User: The target is a haloacid dehalogenase from the Bacteroidota/Chlorobiota group, possibly a single domain of it.

Target sequence: MIHENYKILLFDIGGVIIDIDPSITENKFKELSNSRDDNFKGLDYRYEKFSSDLTTLFINYEQGFITDSEFRDGLRQIGSIDMPDKDIDNIWNLVIVKLNKSLLDIILTLKNKYSIMILSNTNNIHRIYFDSLCKRIYNKTFDHLFDHVFYSYEMGCRKPDKVIYEKVIDSSGFKPDEIVFFDDMKENLTECEKLGMNSYHVTDSKSLEESLKGLINN

Starting minibinder: GPSPRKKRLIKLAKKLKAQIAAVSRQMAALLAQMRAVAKKLREVGDDDSDESKRLRKEAKKIWKQVKKLFQKRAALYRAFHAAEEAELR

The two are predicted to dock like this:
Amino acid sequence: MIHENYKILLFDIGGVIIDIDPSITENKFKELSNSRDDNFKGLDYRYEKFSSDLTTLFINYEQGFITDSEFRDGLRQIGSIDMPDKDIDNIWNLVIVKLNKSLLDIILTLKNKYSIMILSNTNNIHRIYFDSLCKRIYNKTFDHLFDHVFYSYEMGCRKPDKVIYEKVIDSSGFKPDEIVFFDDMKENLTECEKLGMNSYHVTDSKSLEESLKGLINN
Amino acid sequence: GPSPRKKRLIKLAKKLKAQIAAVSRQMAALLAQMRAVAKKLREVGDDDSDESKRLRKEAKKIWKQVKKLFQKRAALYRAFHAAEEAELR
């Protein structure tokens, strides 16, 4: 249930506004890998079940500690793959299935009552791609549609580290209890609640759309 | 102008930024070596040859060094971001 007295609606991108399937990228890299080790096993980075090499590479990339070029070279080494940047990026982006236009349309309507913002664990290769999806539909990127975007790779931290939520709270200028965070991963919600933020566990886009529609008419 | 505390934090942030750049240059050199090894492995083409085995061992050694530099630079980035946050206070 979403209270009308909140000031900020804070949304995750992956698993909320954008449908994702990490197994598509994982399976494709596995097909192309020349390594005898299955180094792409468990590429579902939402659960951090990577090999130690891939975990190190990915977590640093999501925090902005590794450049796009360093990330691509890391993938090449881990998988023993020798392919151009564009081909690596295309496979890396396969995790991004589609933008949920009906949900985003509802969120944008709420700008007249709330400040709408994004908080996403992401990286620059994915950001370029999901902004391109957004541009095709709205002729604008996410940072132009939302009042503020918080991307982990630009902040030097990631969910569920408390530092990322502290930065959001400080930047907003509102009290934590005036913010509601919409995320599909329970771990991210548990940690923001410890700081006094409200949370909404996103299980599917249809139920979220119905909840948000209730806010439009009030 | 900025306070003496703010001046010290600005100087620390500059020092950390320089250290990050130095690690980045070391990493770039190692990654260039790794790309050269990958090219040689492609040219050899035989996974079971002695040359392929040697090249894979070399790549593993370079990657181990790159991982250590990733960890070092991550720590420097965390210190840099902490200094920036303190400066804004």

How does this design sit on the target?

Expert: The binder has 89 residues, mostly in two helices, and the prediction finds no reliable placement for it. All structures and outcomes here come from computation, not from laboratory measurement. Each step makes a replacement in the template, the best design so far, and is judged against it.

User: What does Y77V do in the binder's second helix?

Expert: It is predicted to diminish binding. A large aromatic side chain gives way to a short, branched one, but neither version docks convincingly, so contacts cannot explain the result. Y77 stays.

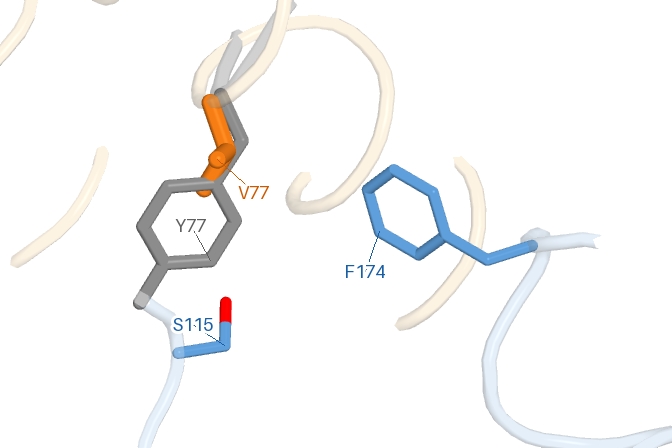
Y77V with target S115 and F174, the old binder laid onto the new pose; close-ups show the old side chain gray, the new one orange and target residues blue. Dashes in these pictures mark polar contacts in a single prediction; the discussion ignores those that don't recur across predictions.

User: And D47R, in the loop between the helices?

Expert: Predicted affinity is far higher, and this becomes the template. The binder now has a defined position, with R47 hydrogen bonding to the backbone of target N34. It also lies near the like-charged target R36, so the gain may owe more to removing aspartate than to adding arginine.

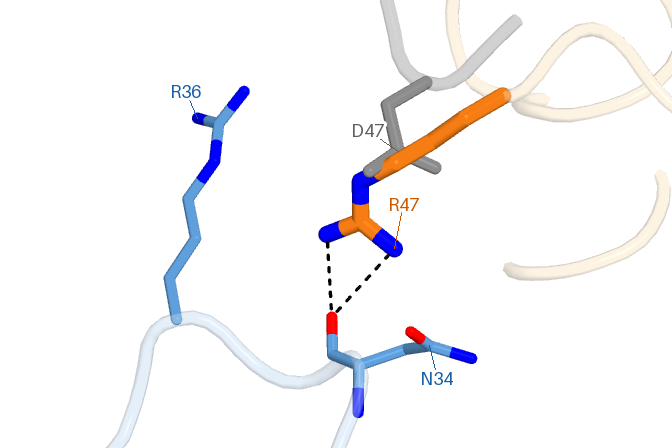
D47R with target N34 and R36.

User: What about R42Y in the first helix?

Expert: It comes out behind in the prediction. Binder R42 rests against target D82 and forms a salt bridge with it, whereas tyrosine finds no lasting partner. This acidic loop residue probably calls for a positive charge, and R42 is kept.

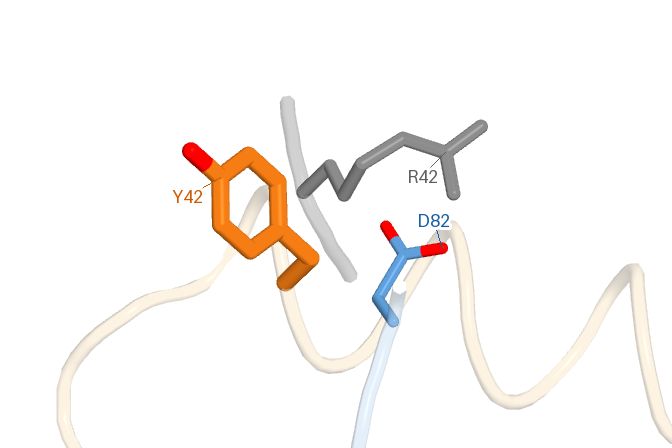
R42Y with target D82.

User: How does W63R fare in the second helix?

Expert: It is expected to reduce affinity sharply, so W63 remains. The tryptophan lies across target G74, Q77 and I78, and with arginine the binder's placement becomes uncertain. Glycine leaves an open patch on a helix, which a broad ring likely covers better than a flexible, charged chain.

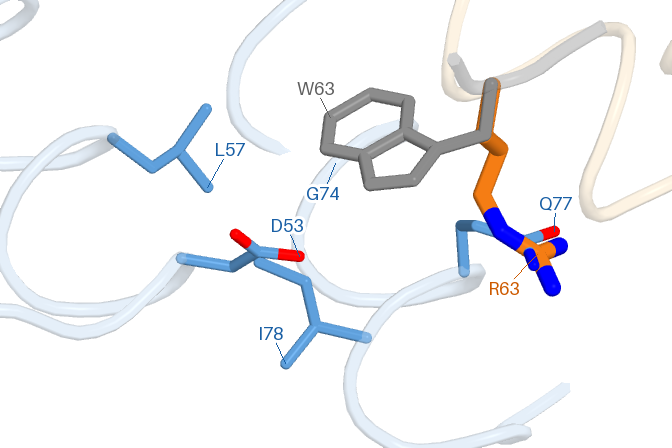
W63R laid onto the earlier design's pose, with target D53, L57, G74, Q77 and I78.

User: And A59R, one turn earlier?

Expert: This replacement is predicted to be harmful and is dropped. Alanine only grazes target Q77, and arginine presses against it more fully, but binder R47 loses its hydrogen bond to target N34. The added bulk may shift how the binder sits.

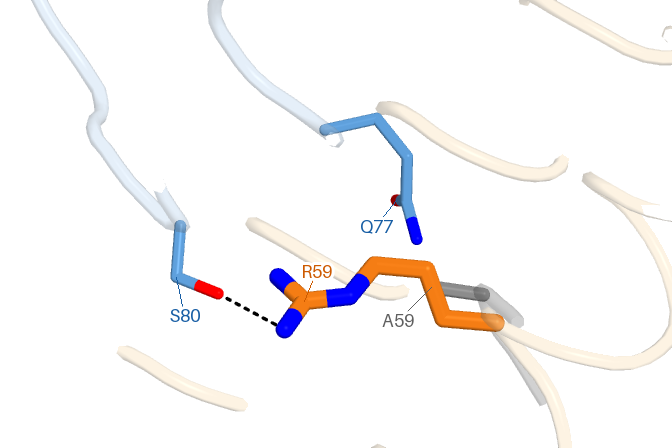
A59R with target Q77 and S80.

User: What happens with R47V in the loop?

Expert: Predicted affinity is about the same, and the template keeps R47. Valine gives up the hydrogen bond to target N34, avoids the like charge of target R36 and makes no persistent contact. Those effects may cancel, or being rid of the original aspartate may be what counts.

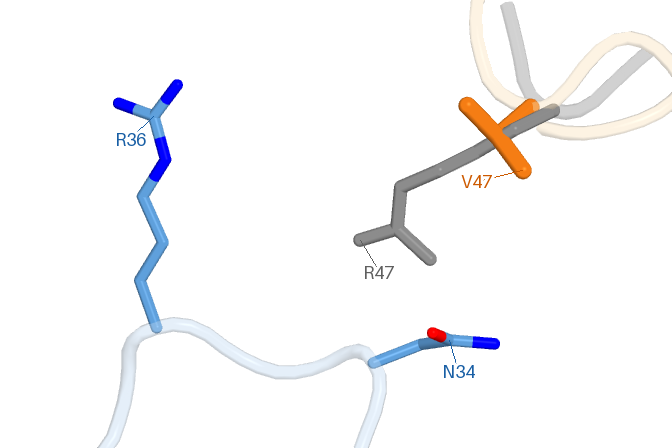
R47V with target N34 and R36.

User: What does W63A do?

Expert: It comes out far behind in the prediction and is set aside. A methyl group replaces the ring that covers target G74, Q77 and I78, and the binder no longer docks reliably. Since alanine is uncharged, loss of the tryptophan surface is the likely cause in both this step and W63R.

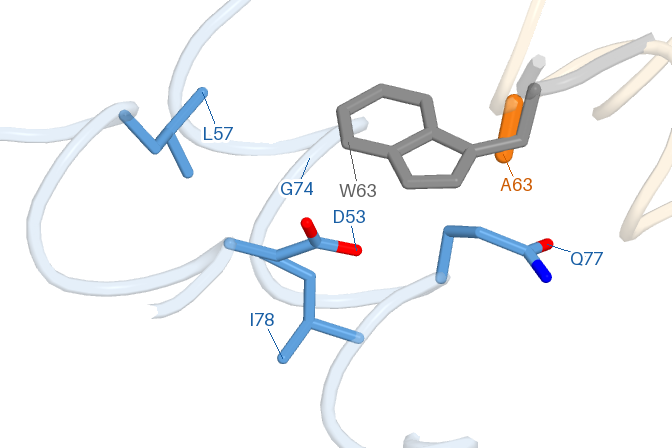
W63A laid onto the earlier design's pose, with target D53, L57, G74, Q77 and I78.

User: How about A74M in the second helix?

Expert: It is predicted to diminish binding greatly. Binder A74 nestles against target F65, while the methionine variant has no settled position. There seems to be room for only a small side chain beside that ring, and A74 stays.

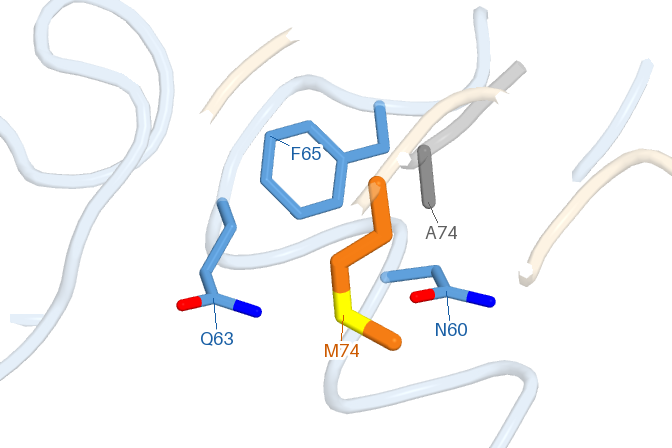
A74M with target N60, Q63 and F65.

User: And R73K, next door?

Expert: Predicted affinity is lower, so R73 is retained. Lysine preserves the salt bridge with target E70 but loses the hydrogen bond to the backbone of target F65. Arginine's branched tip can serve both partners at once, which suggests that charge alone is not enough.

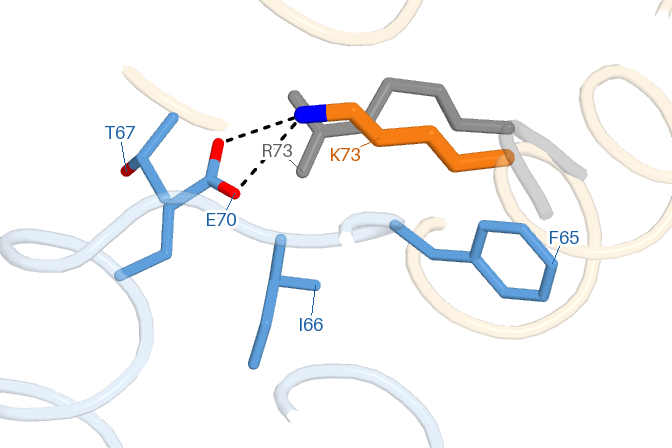
R73K with target F65, I66, T67 and E70.

User: What does E85R do, near the end of that helix?

Expert: It is predicted to boost binding and joins the template. The glutamate sits close to target D170, another negative charge. Arginine instead lies along target E166 and K167 and forms salt bridges with E166 and D170, plausibly turning repulsion into attraction.

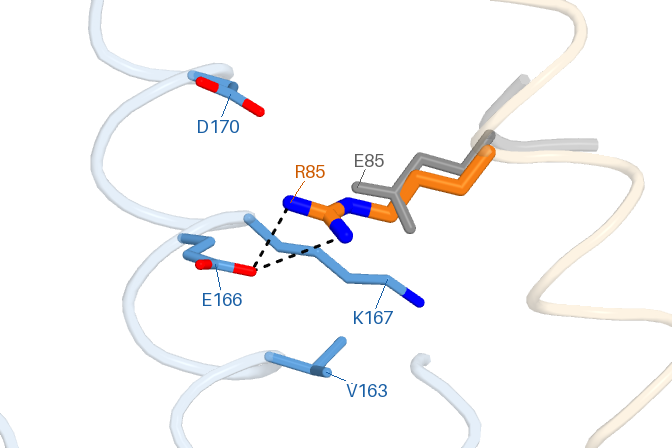
E85R with target V163, E166, K167 and D170.

User: How does A59L compare with that template?

Expert: It is expected to reduce affinity considerably and is not kept. Leucine, like alanine, only brushes target Q77, while binder R47 stops resting against target N34. As with A59R, extra bulk may disturb the loop's seating, though the contacts hardly explain so large a drop.

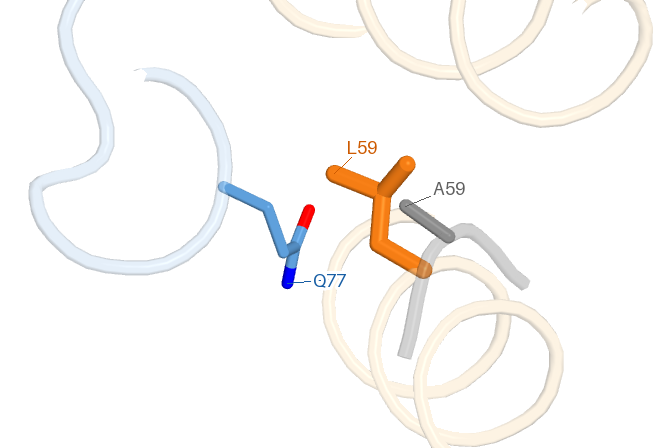
A59L with target Q77.

User: What about A74M with R85 in place?

Expert: Again it comes out far behind in the prediction. Alanine's fit against target F65 gives way to an uncertain binding position. The salt bridges farther along the helix apparently cannot offset crowding here, so A74 remains.

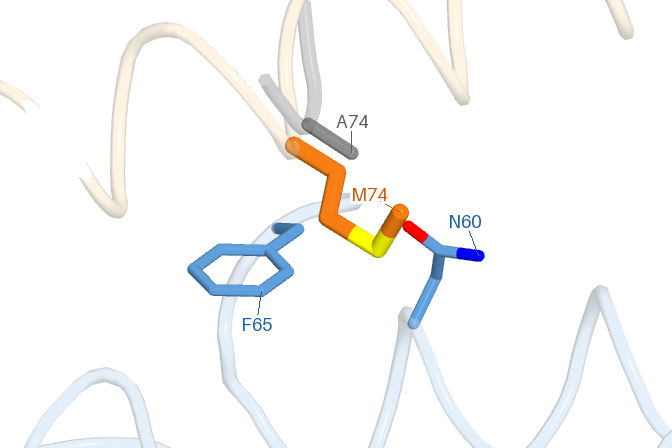
A74M with target N60 and F65.

User: And Y77I?

Expert: Predicted affinity is much lower, and Y77 stays. The tyrosine leans on target F65, whereas isoleucine leaves the binder without a dependable placement. Like valine, isoleucine branches near the backbone and has no ring, so it probably matches the phenylalanine poorly.

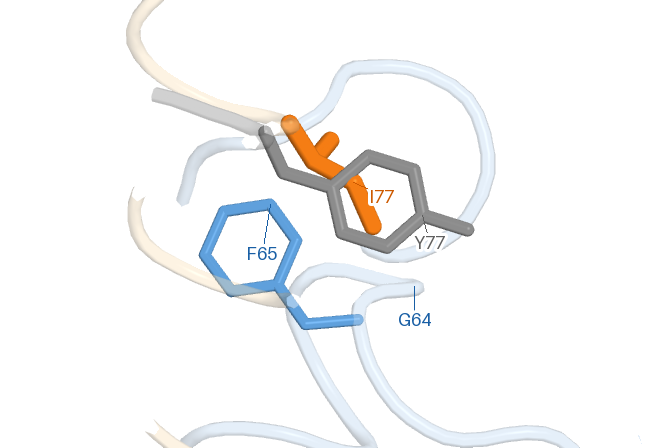
Y77I laid onto the earlier design's pose, with target G64 and F65.

User: What does A74L do?

Expert: It is predicted to be very harmful and is discarded. Where alanine sits snugly on target F65, leucine yields no clear docking. Both leucine and methionine are hydrophobic, which points to size as the problem.

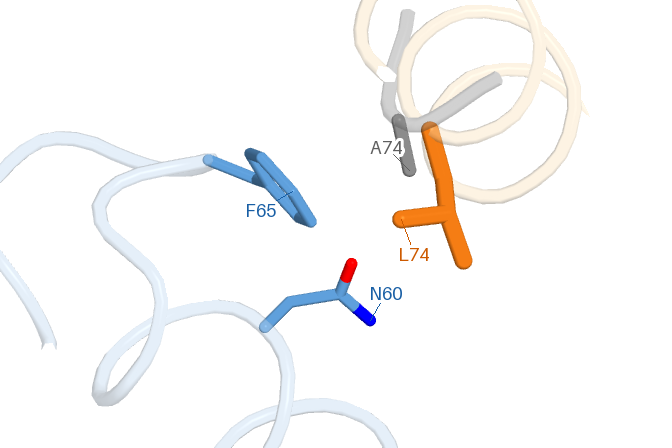
A74L with target N60 and F65.

User: How about R89K, at the binder's C terminus?

Expert: This replacement is predicted to be harmless but brings no gain, so the template is unchanged. Arginine forms a salt bridge with target D170, which lysine scarcely reaches. A bridge from a presumably mobile chain end seems to contribute little.

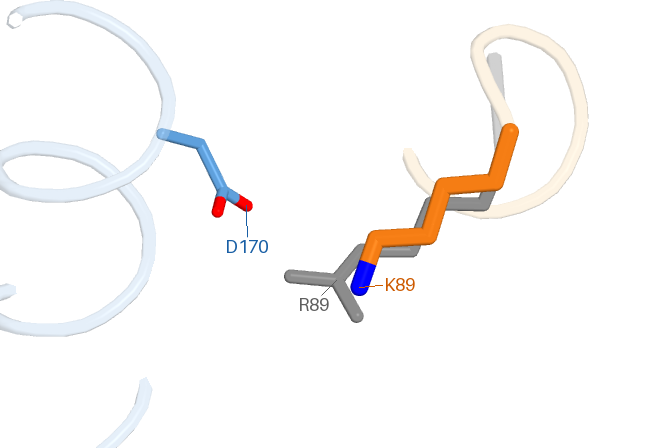
R89K with target D170.

User: And M27K in the first helix?

Expert: It is predicted to diminish binding severely, and M27 is kept. Methionine makes only glancing contact with target E70, yet with lysine the binder cannot be placed reliably. That contact does not explain the loss; methionine may instead support the packing between the binder's helices.

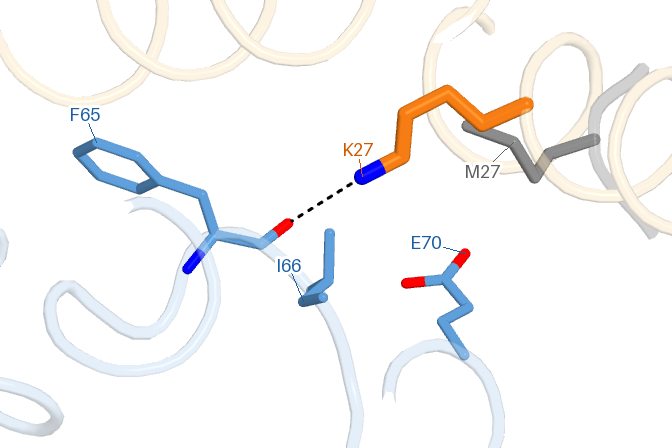
M27K with target F65, I66 and E70.

User: What happens with A38R, on the same helix?

Expert: It is expected to enhance affinity greatly and is carried into the template. Alanine has no stable contact, while arginine hydrogen bonds to target Q77 and forms a salt bridge with target D82. Binder R35 also settles against target D73. The long, positive side chain appears to reach polar partners that alanine cannot.

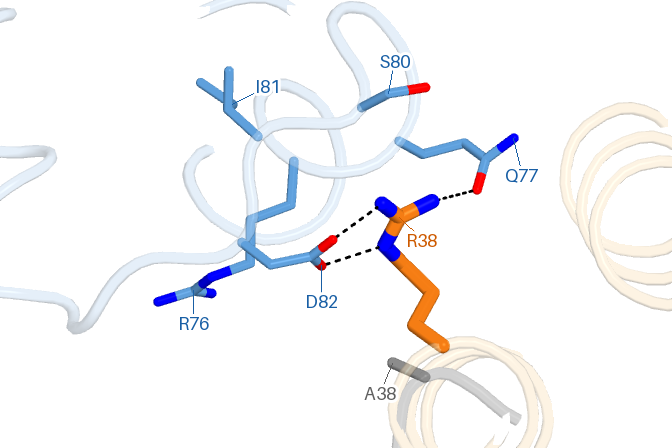
A38R with target R76, Q77, S80, I81 and D82.

User: What about R73L?

Expert: Predicted affinity is far lower, so R73 stays. Leucine lies against target F65 but loses the hydrogen bond to its backbone and the salt bridge with target E70.

Other contacts rearrange. Binder W63 and H81 gain hydrogen bonds to target D53 and the G156 backbone, respectively, and binder F70 trades target E70 for N60. Binder R47 loses its hydrogen bond to target N34, and binder R78 leaves target F65. Together with R73K, this suggests that arginine's polar bonds hold the interface in register.

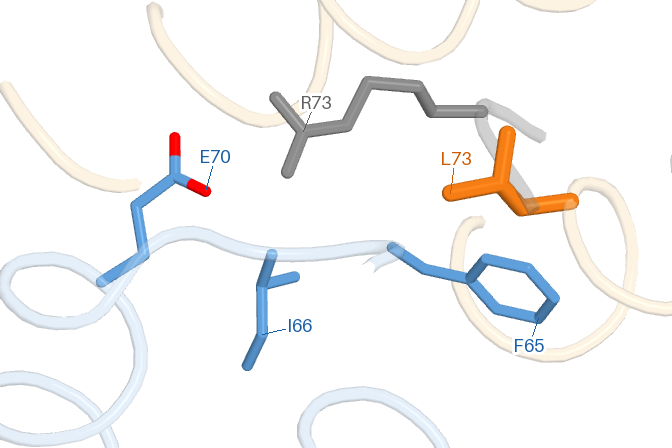
R73L with target F65, I66 and E70.

User: Which design is best overall?

Expert: The one with A38R+D47R+E85R, which comes out far ahead of the start in the prediction and has a confidently modelled interface.

Its sequence: GPSPRKKRLIKLAKKLKAQIAAVSRQMAALLAQMRAVRKKLREVGDRDSDESKRLRKEAKKIWKQVKKLFQKRAALYRAFHAAERAELR

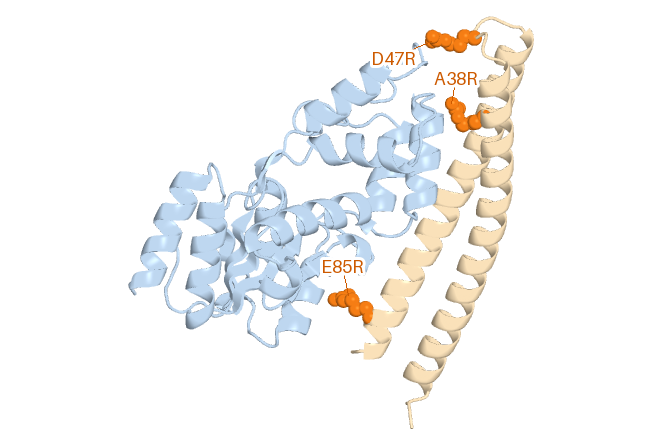
The final complex, with the target pale blue, the binder pale orange and the side chains changed by A38R+D47R+E85R as orange spheres.

User: What does this target want from a binder?

Expert: The predictions favor a hydrophobic center with positive side chains around it. On the binder's second helix, that means tryptophan at 63 over target G74, Q77 and I78, and a small alanine at 74 and an aromatic tyrosine at 77 against target F65. Binder L31, M34, F70, R78 and H81 add packing, though no step tests them.

For the target's acidic residues, the predictions favor arginine: binder R38 and R42 at target D82, binder R85 at target E166, and binder R73 at target E70 and the F65 backbone. Binder R35 and K67, also untested, pair with target D73 and D53. Binder position 47 accepts arginine or valine, and 89 arginine or lysine.

In the binder, the predictions argue against acidic residues at 47 and 85, bulk at 59 and 74, lysine at 27, and giving up the rings at 63 and 77 or the arginines at 42 and 73.